Designing a minibinder against an exposed strand of an alphaproteobacterial nucleotidyltransferase

The most distinctive residue of this site is a phenylalanine in the middle of a target strand, with greasy side chains from a neighboring loop and helix close by. The target is a nucleotidyltransferase from Alphaproteobacteria, possibly one domain of it, and the binder is a minibinder of 88 residues. Nucleotidyltransferases move nucleotide groups from one molecule to another. Every structure and every binding outcome described here was computed from models, not measured, so whether any of these designs really binds is unknown.

Target sequence: MILIQSHQLRWIEHNLIDNDVPFVVIGGVAVKFHSPARETEDVDLFVGADPIVIERLVAGIPDLALDPKAKAKLLDHRVGHFKVAGQHKIDVLSFAPGLDFEEAHRTAEIYELDGAAIRILNRPLLIAHKRAVGEPKDLEDVKLLEQTVASEF
Starting binder sequence: MSTVSLERQPDREGVTLEVTHRGRDITLEAVRNDDGEISVAQFSDDEAVFQNPGFVSRQLDALEDAFEDFLATGDEADVERRIEEALQ

In silico complex, binder last:
């Protein structure tokens, strides 16, 4: 089972890990981690809104927030959503409905990949997040996450 | 009612768009990085803007596509129009 492609891991290493930006994997990849039948290609990375962390994120993705207005808004604890263009299919989010970053990070599951320890949102918080988003596809993910628990040996 | 206003970034290949949509202020940014990749971002004071990730993603996809063409054409009005359409 492959959750994160090599080109995605290289991006994460270069832009987040090497800049000491803590993150938790959420969204479809987190669902697939807990319920392997789930198909997904996008990687959603929750980084929260701690000003020190956001400053490191801006340094790690230097061209996204070099505009003084955008940088000032991001550093003022505003929510943001970043999409890396092209083949990576990575989103970085400072806000995720229903989640507190410190709790998500502290309680995350560990997925070992190519020498990196990747934090994946735990199942209870993933369910809470999907319910807070509340779109039909997210509620389908809730059913899958709840059914997989019930069917475990 | 939506309004969209684009500014070119002074020191790099990038644009910033200030959007007002249904009374909410949104900032969009697109840049071409040193390695040639296009990156896009959306910011707001209002968490409600981010309640629907699918809507947010559509805005960013539209911006990425529009900015790629803008790099070839320099057509600012085309970017503004395509973002206005994506807000529908």
């Amino acid at each position: 089972m492959i959750l994160i492609q090599s080109h995605q891991l290289r991006w994460i290493e270069h832009n987040l890990i090497d800049n000491d930006v803590p993150f938790v994997v959420i969204g479809g990849v987190a669902v697939k981690f807990h319920s392997p039948a789930r198909e997904t290609e996008d990687v959603d990375l929750f980084v929260g809104a701690d000003p020190i962390v956001i400053e490191r994120l801006v340094a790690g993705i230097p061209d996204l927030a070099l505009d003084p207005k955008a940088k000032a808004k991001l550093l003022d604890h505003r929510v943001g959503h970043f999409k890396v263009a092209g083949q990576h299919k990575i989103d970085v989010l400072s806000f995720a409905p229903g989640l507190d970053f410190e709790e998500a990070h502290r309680t995350a599951e560990i997925y070992e990949l190519d020498g990196a320890a990747i934090r994946i949102l735990n199942r209870p918080l993933l369910i809470a997040h999907k319910r807070a988003v509340g779109e039909p596809k997210d509620l389908e993910d809730v059913k899958l996450l709840e059914q997989t628990v019930a069917s475990e040996f | 009612m939506s309004t969209v206003s684009l500014e070119r970034q002074p020191d790099r290949e990038g644009v910033t768009l200030e959007v007002t949509h249904r009374g909410r202020d949104i900032t969009l940014e697109a840049v071409r990085n040193d390695d040639g990749e296009i990156s896009v971002a959306q910011f707001s004071d209002d968490e409600a803007v981010f309640q629907n990730p699918g809507f947010v993603s559509r805005q960013l996809d539209a911006l990425e596509d529009a900015f790629e063409d803008f790099l070839a054409t320099g057509d600012e009005a085309d970017v503004e129009r395509r973002i206005e359409e994506a807000l529908q």

The phenylalanine is F82, in the target strand running from V79 to V84. Near it lie target L66, A70 and L74. Target lysines K73 and K83 add positive charge, while D63 and D67 add negative charge. In the starting model, the binder's strand 4 paired with the target strand through backbone hydrogen bonds from V40, Q42 and S44 to K83, H81 and V79. Binder F43 packed against A70, L74 and F82. Binder helices 1 and 2 covered the other end of the site, with F50 over V79, G80, H81 and F95, and D61 and E64 forming salt bridges with K83. This was the first working design.

The first change was F43L, in the middle of binder strand 4. Variant F43L was predicted to be strongly affinity-lowering. F43 had packed on target A70, L74 and F82, but the model gave no reliable placement for the variant, so its new contacts cannot be described. Leucine is also greasy but smaller than phenylalanine, and may have filled the space less well in this setting. The working design kept F43.

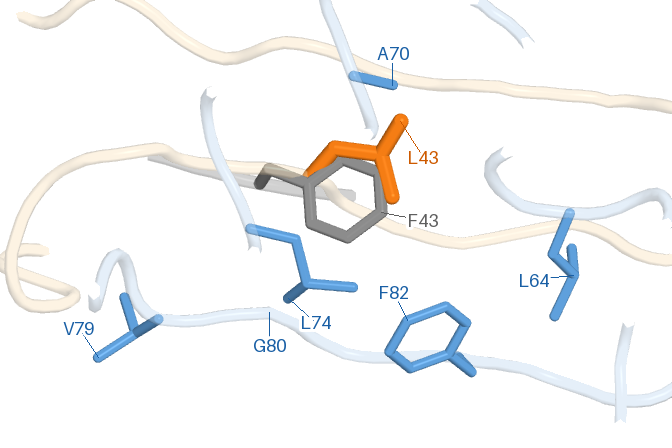
F43L laid onto the earlier design's pose, with the old side chain in gray, the new one in orange and target residues including A70, L74 and F82 in blue. These views use one predicted model apiece and draw its polar contacts as dashes; the text counts only contacts that most of the models share.

The next variant, E7L/F50Y, paired a change on strand 1 with one on helix 1. Judged against the working design, it was predicted to confer diminished binding. E7 had no steady target contact, and L7 only grazed K69. Y50 kept V79, G80 and F95 but lost H81, and nearby Q51 lost its hydrogen bond to the backbone of A132. Tyrosine's added polar hydroxyl may have suited this greasy patch less well, though the pair does not show which change mattered. Neither was carried forward.

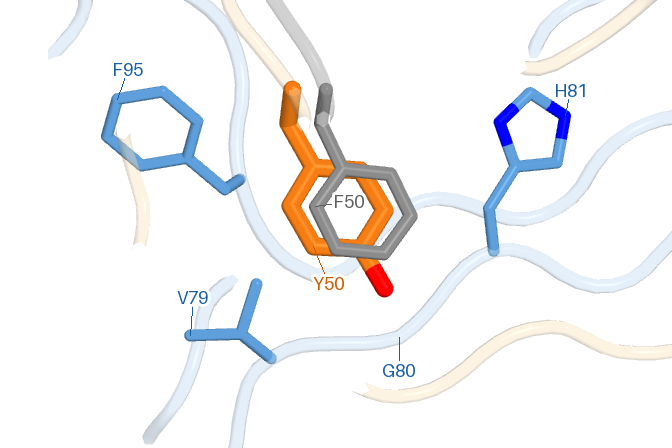
F50Y beside target residues V79, G80, H81 and F95.

F50N then tested the same helix 1 position alone. After this change, the modelled affinity for the target was lower. N50 still touched V79 and F95 but lost G80 and H81. Contacts also disappeared around it: Q9 with D67, E47 with F95, and Q51 with the backbone of A132. A small polar side chain probably could not replace the broad greasy surface of phenylalanine. F50 stayed.

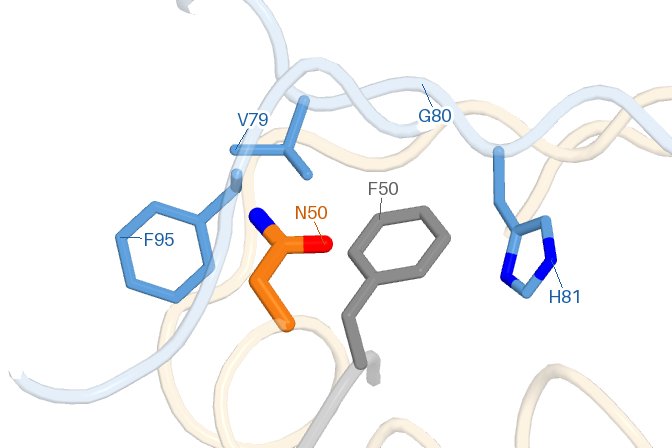
F50N beside target residues V79, G80, H81 and F95.

E47I changed a charged residue on helix 1 to a greasy one. With it introduced, the predicted verdict for binding was no change. E47 had packed on V79 and F95; I47 kept F95 and lost V79, while binder P53 gained contact with P97. The small loss and small gain may have offset each other. The working design kept E47.

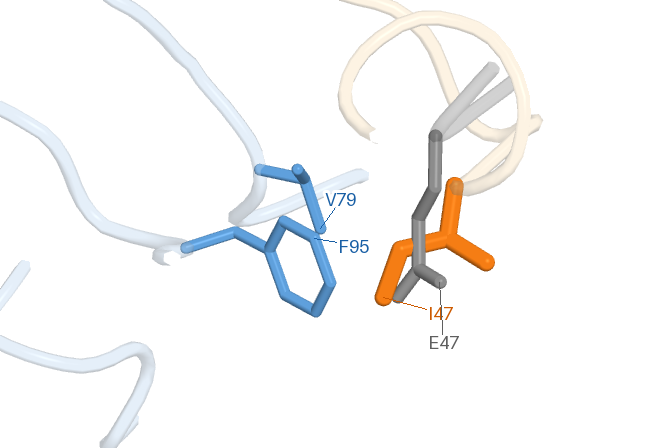
E47I beside target residues V79 and F95.

Q42I was on strand 4, directly opposite target H81. This variant was predicted to be affinity-enhancing. The backbone hydrogen bond with H81 remained, and the isoleucine side chain now packed on H81 as well. There were costs elsewhere: N33 lost D63, F50 lost H81, and Q51 exchanged its hydrogen bond to the backbone of A132 for packing on F95. Isoleucine is greasy and well suited to strands, which probably helped. Q42I was carried forward.

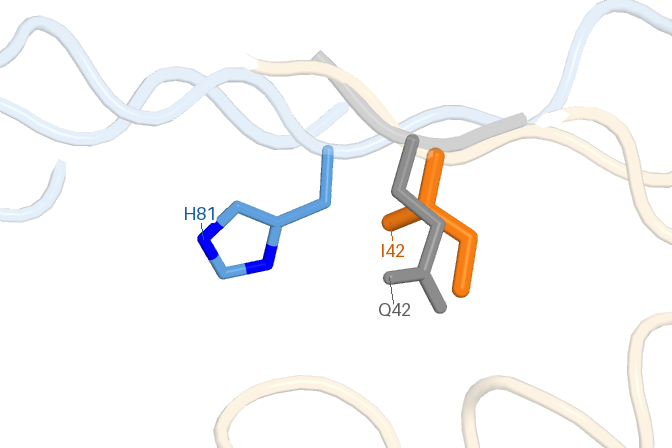
Q42I beside target residue H81.

E37N/D45Y changed one residue on strand 4 and one in the loop after it. Judged against the new working design, it was predicted to confer no change in binding. Residue 37 made only marginal contact with A85, G86 and Q87 before and after. D45 had packed on H77; Y45 instead packed on D76 and R78 and hydrogen-bonded to D76, while E47 gained V79. The new contacts may simply have replaced the old one in value. Neither change was kept.

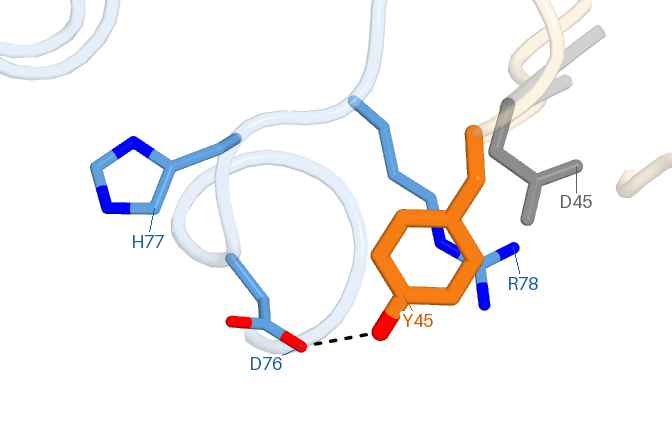
D45Y beside target residues D76, H77 and R78.

V56Q put a polar side chain on helix 2 where valine had packed on target H81. After this change, the predicted affinity for the target was far lower. The variant had no dependable pose, so its contacts are unknown. Exchanging a greasy side chain for a polar one at a packed position is the likeliest reason. V56 was retained.

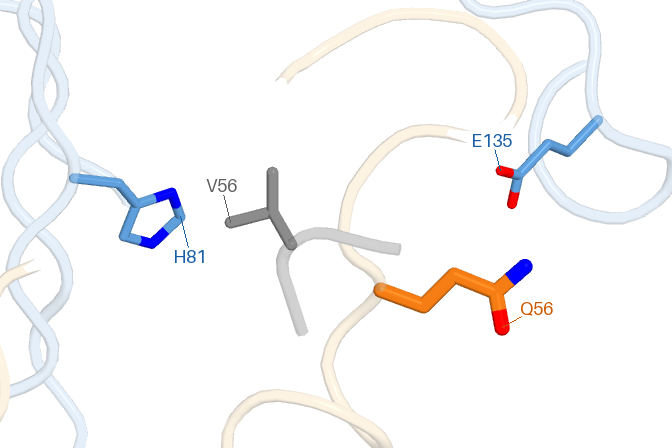
V56Q laid onto the earlier design's pose, with target residues H81 and E135.

P53E fell on the same helix, where proline had packed on target V133. With it introduced, the predicted verdict was a large impairment. Again the model did not settle on a trustworthy arrangement. Glutamate brings a charge to a spot that had faced a greasy valine, which may explain the loss. P53 remained in place.

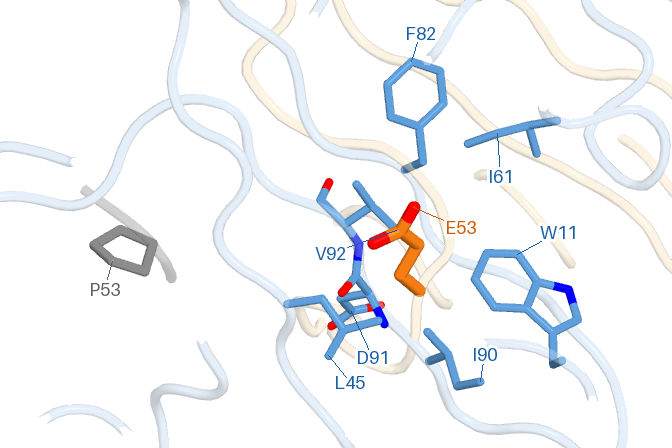
P53E laid onto the earlier design's pose, with target residues including W11, L45, I61 and F82.

S44A/R82Q combined a change on strand 4 with one on helix 3. This variant was predicted to be strongly affinity-lowering. S44 had paired with V79 through its backbone, which alanine also has, and R82 had no steady contact with the target. No reliable pose emerged, so the contacts do not explain the result, and neither change can be singled out. The working design was unaltered.

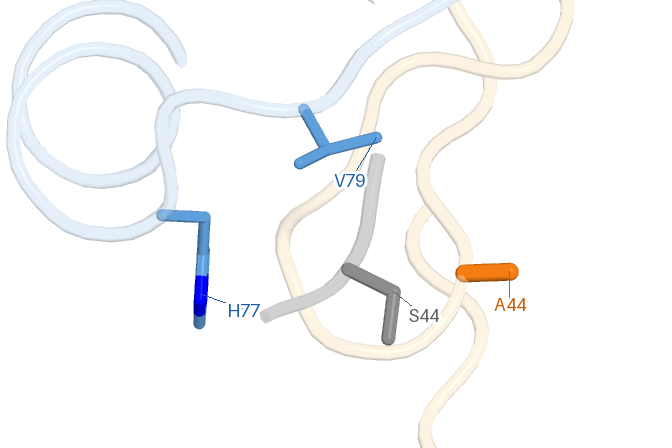
S44A laid onto the earlier design's pose, with target residues H77 and V79.

F50P returned to helix 1, where F50 now packed on V79, G80 and F95. Judged against the working design, it was predicted to confer greatly diminished binding. P50 kept V79 and F95 but lost G80. Around it, F43 gained G80, and D45 left H77 to form a salt bridge with R78, while E47 lost F95. Proline lacks the aromatic ring and tends to disturb helices, so it was probably a poor fit here despite the new salt bridge. F50 stayed again.

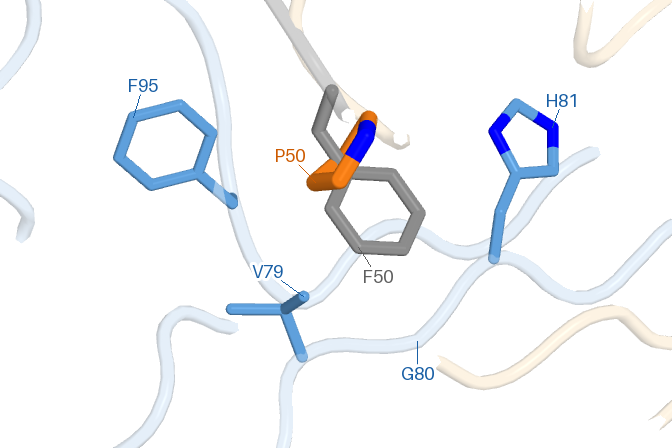
F50P beside target residues V79, G80, H81 and F95.

E7D shortened an acidic side chain on strand 1. After this change, the modelled affinity for the target was much lower. In the working design, E7 formed a salt bridge with target K69; the variant's pose was too uncertain to show whether D7 did. Aspartate has the same charge but is shorter, so it may not have reached the lysine as well. E7 was kept.

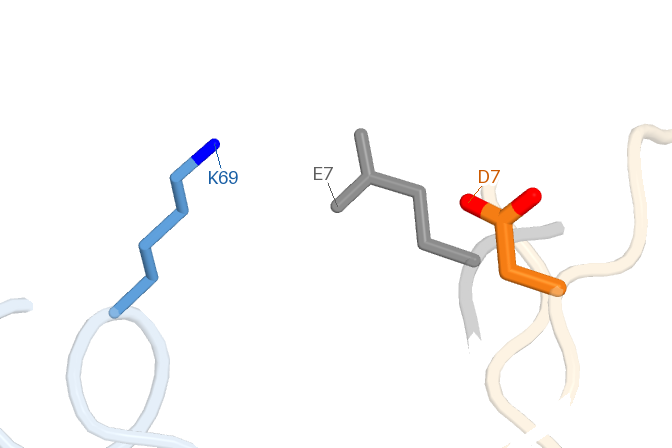
E7D beside target residue K69.

Q9I/E29K changed a loop residue and one on strand 3. With both introduced, the predicted verdict was impairment. I9 only brushed D67, where Q9 had packed. E29 had packed on L66 and hydrogen-bonded to the backbone of D67; K29 formed a salt bridge with D67 and hydrogen-bonded to the backbone of D63. N33 and S39 also gained contacts with D63, and F50 regained H81, but R12 lost its packing and hydrogen bond at A65. The contacts do not clearly explain why the variant fared worse, and the two changes cannot be separated. Neither was adopted.

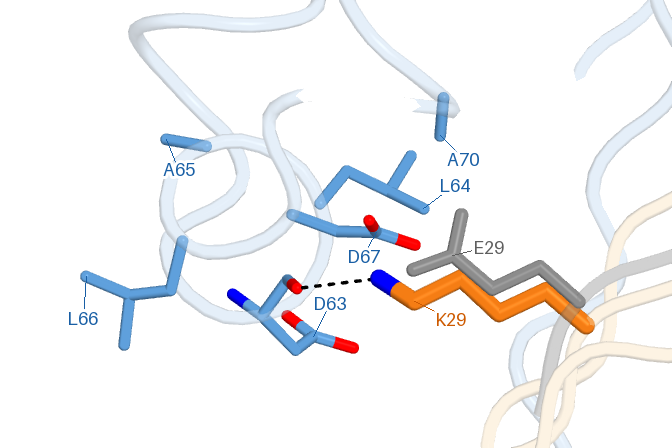
E29K beside target residues D63, L64, A65, L66, D67 and A70.

G54A added a methyl group on helix 2. This variant was predicted to be affinity-enhancing. The backbone of G54 had hydrogen-bonded to E135, whereas A54 made only marginal contact there, and R12 lost its packing on A65. The listed contacts therefore show losses alone. Alanine favors helices more than glycine does, so a steadier helix 2 is a plausible reason. G54A joined Q42I in the working design.

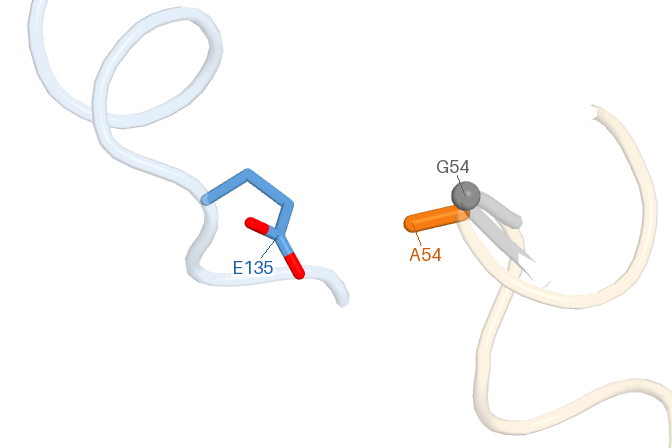
G54A beside target residue E135.

E29A/F43L removed a charge on strand 3 and brought leucine back to position 43, now alongside Q42I and G54A. Judged against the working design, it was predicted to confer improved binding. E29 had packed on L66 with its negative charge close to that of D67; A29 packed on A65 instead. F43 had packed on A70, K73 and L74, and L43 packed on L66, A70, L74 and F82. Q9 and S39 gained hydrogen bonds to the backbones of A65 and D63, and V31 packed on A65, while R12 lost its hydrogen bond to the backbone of A65. Relief of the like-charge clash may have contributed, but the changes came together and cannot be credited separately. Both were carried forward.

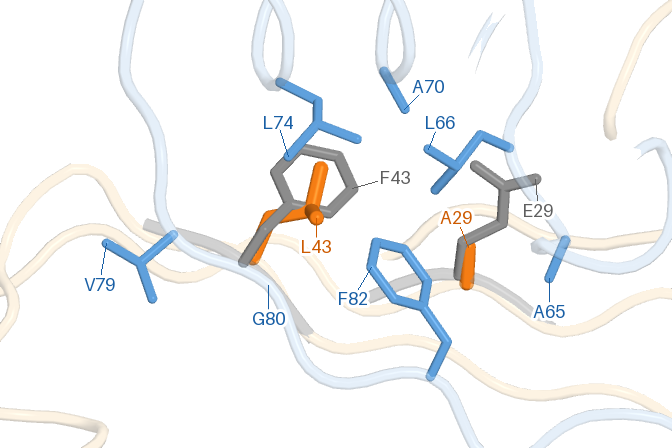
F43L and E29A beside target residues A65, L66, A70, L74, V79, G80 and F82.

T20Q/I38V altered strand 2 and strand 4. After these changes, the predicted affinity for the target was lower. Position 20 had no steady target contact before or after, and position 38 stayed marginal to K83, V84, A85 and G86. Valine is slightly smaller than isoleucine, but the contacts do not explain the drop or assign it to either change. The working design kept T20 and I38.

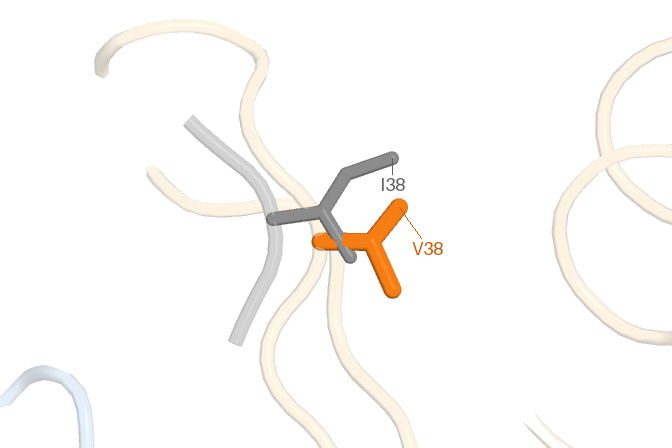
I38V, with no target residue close enough to be drawn.

E84R reversed a charge on helix 3. With it introduced, the predicted verdict was no change. Neither side chain had a steady target contact, so the position probably lies too far away to matter much. E84 was left as it was.

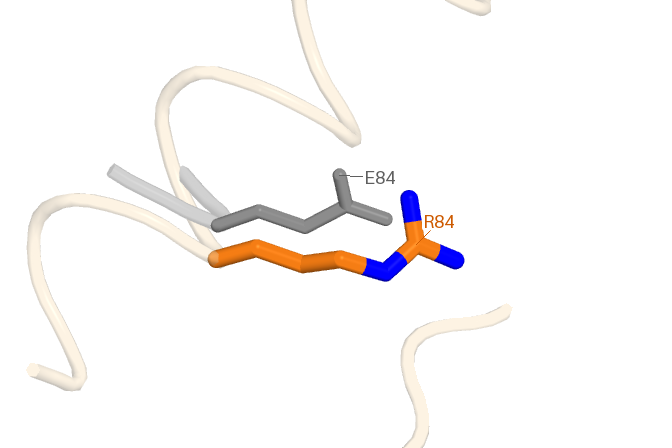
E84R, with no target residue close enough to be drawn.

A30G/Q51Y combined a strand 3 change with one on helix 1. This variant was predicted to be strongly affinity-lowering. Y51 actually gained packing on P97 and A132 while keeping F95, and G30 grazed A65 much as A30 had. However, A29 lost A65, and D35 came near the like charge of D63. Glycine is more flexible than alanine and may have loosened strand 3, but the pair does not isolate a cause. Neither change was kept.

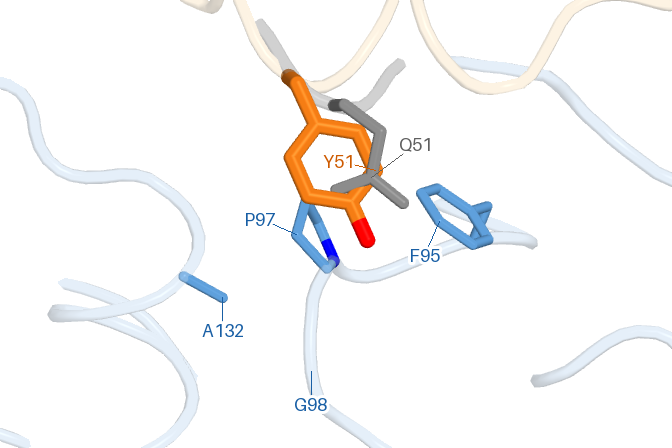
Q51Y beside target residues F95, P97, G98 and A132.

The best design overall was therefore the one carrying E29A, Q42I, F43L and G54A. It was predicted to bind far better than the start, with a confidently modelled interface.

Final binder sequence: MSTVSLERQPDREGVTLEVTHRGRDITLAAVRNDDGEISVAILSDDEAVFQNPAFVSRQLDALEDAFEDFLATGDEADVERRIEEALQ

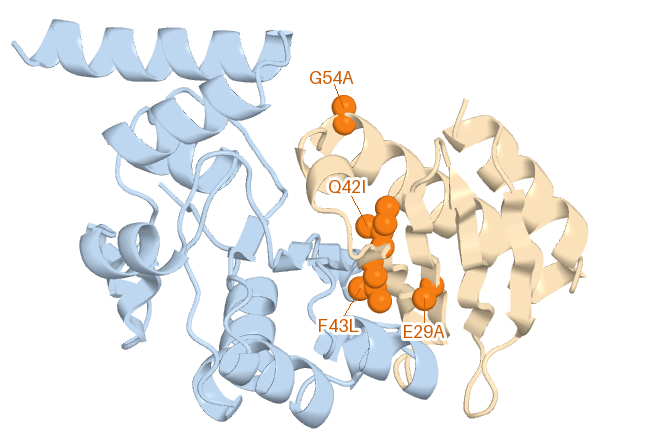
The whole final complex, with the target in pale blue, the binder in pale orange and the side chains that differ from the start as orange spheres.

The predictions favor a binder that first pairs with the target strand: V40, I42 and S44 hydrogen-bond through their backbones to K83, H81 and V79. At 42, a greasy, strand-friendly side chain that also packs on H81 was favored over glutamine. Position 43 calls for a greasy side chain facing L66, A70, L74 and F82, but its best size seems to depend on the surroundings: leucine did badly in the starting design and was accepted later, together with E29A.

On the helices, position 50 favors phenylalanine over V79, G80, H81 and F95. Asparagine and proline each fared worse there, as did tyrosine when paired with E7L. The predictions also favor keeping valine at 56 against H81 and proline at 53 against P97 and V133, and avoiding polar or charged replacements there. Alanine was preferred to glycine at 54.

For charge, acids suit the target's lysines. E18 meets K73, and D61 and E64 meet K83, though none of these three was tested by a change. At position 7, shortening glutamate to aspartate was costly. Near D67, a small neutral residue at 29 looks preferable to an acid, with the doubt that E29A arrived alongside F43L; lysine there, tried only with Q9I, did not help despite its salt bridge. Positions 47 and 84 tolerated the single changes tried, so they offer room to adjust other properties. The surest things to avoid are losing the aromatic ring at 50 and putting polar or charged groups where the helices pack on greasy surface.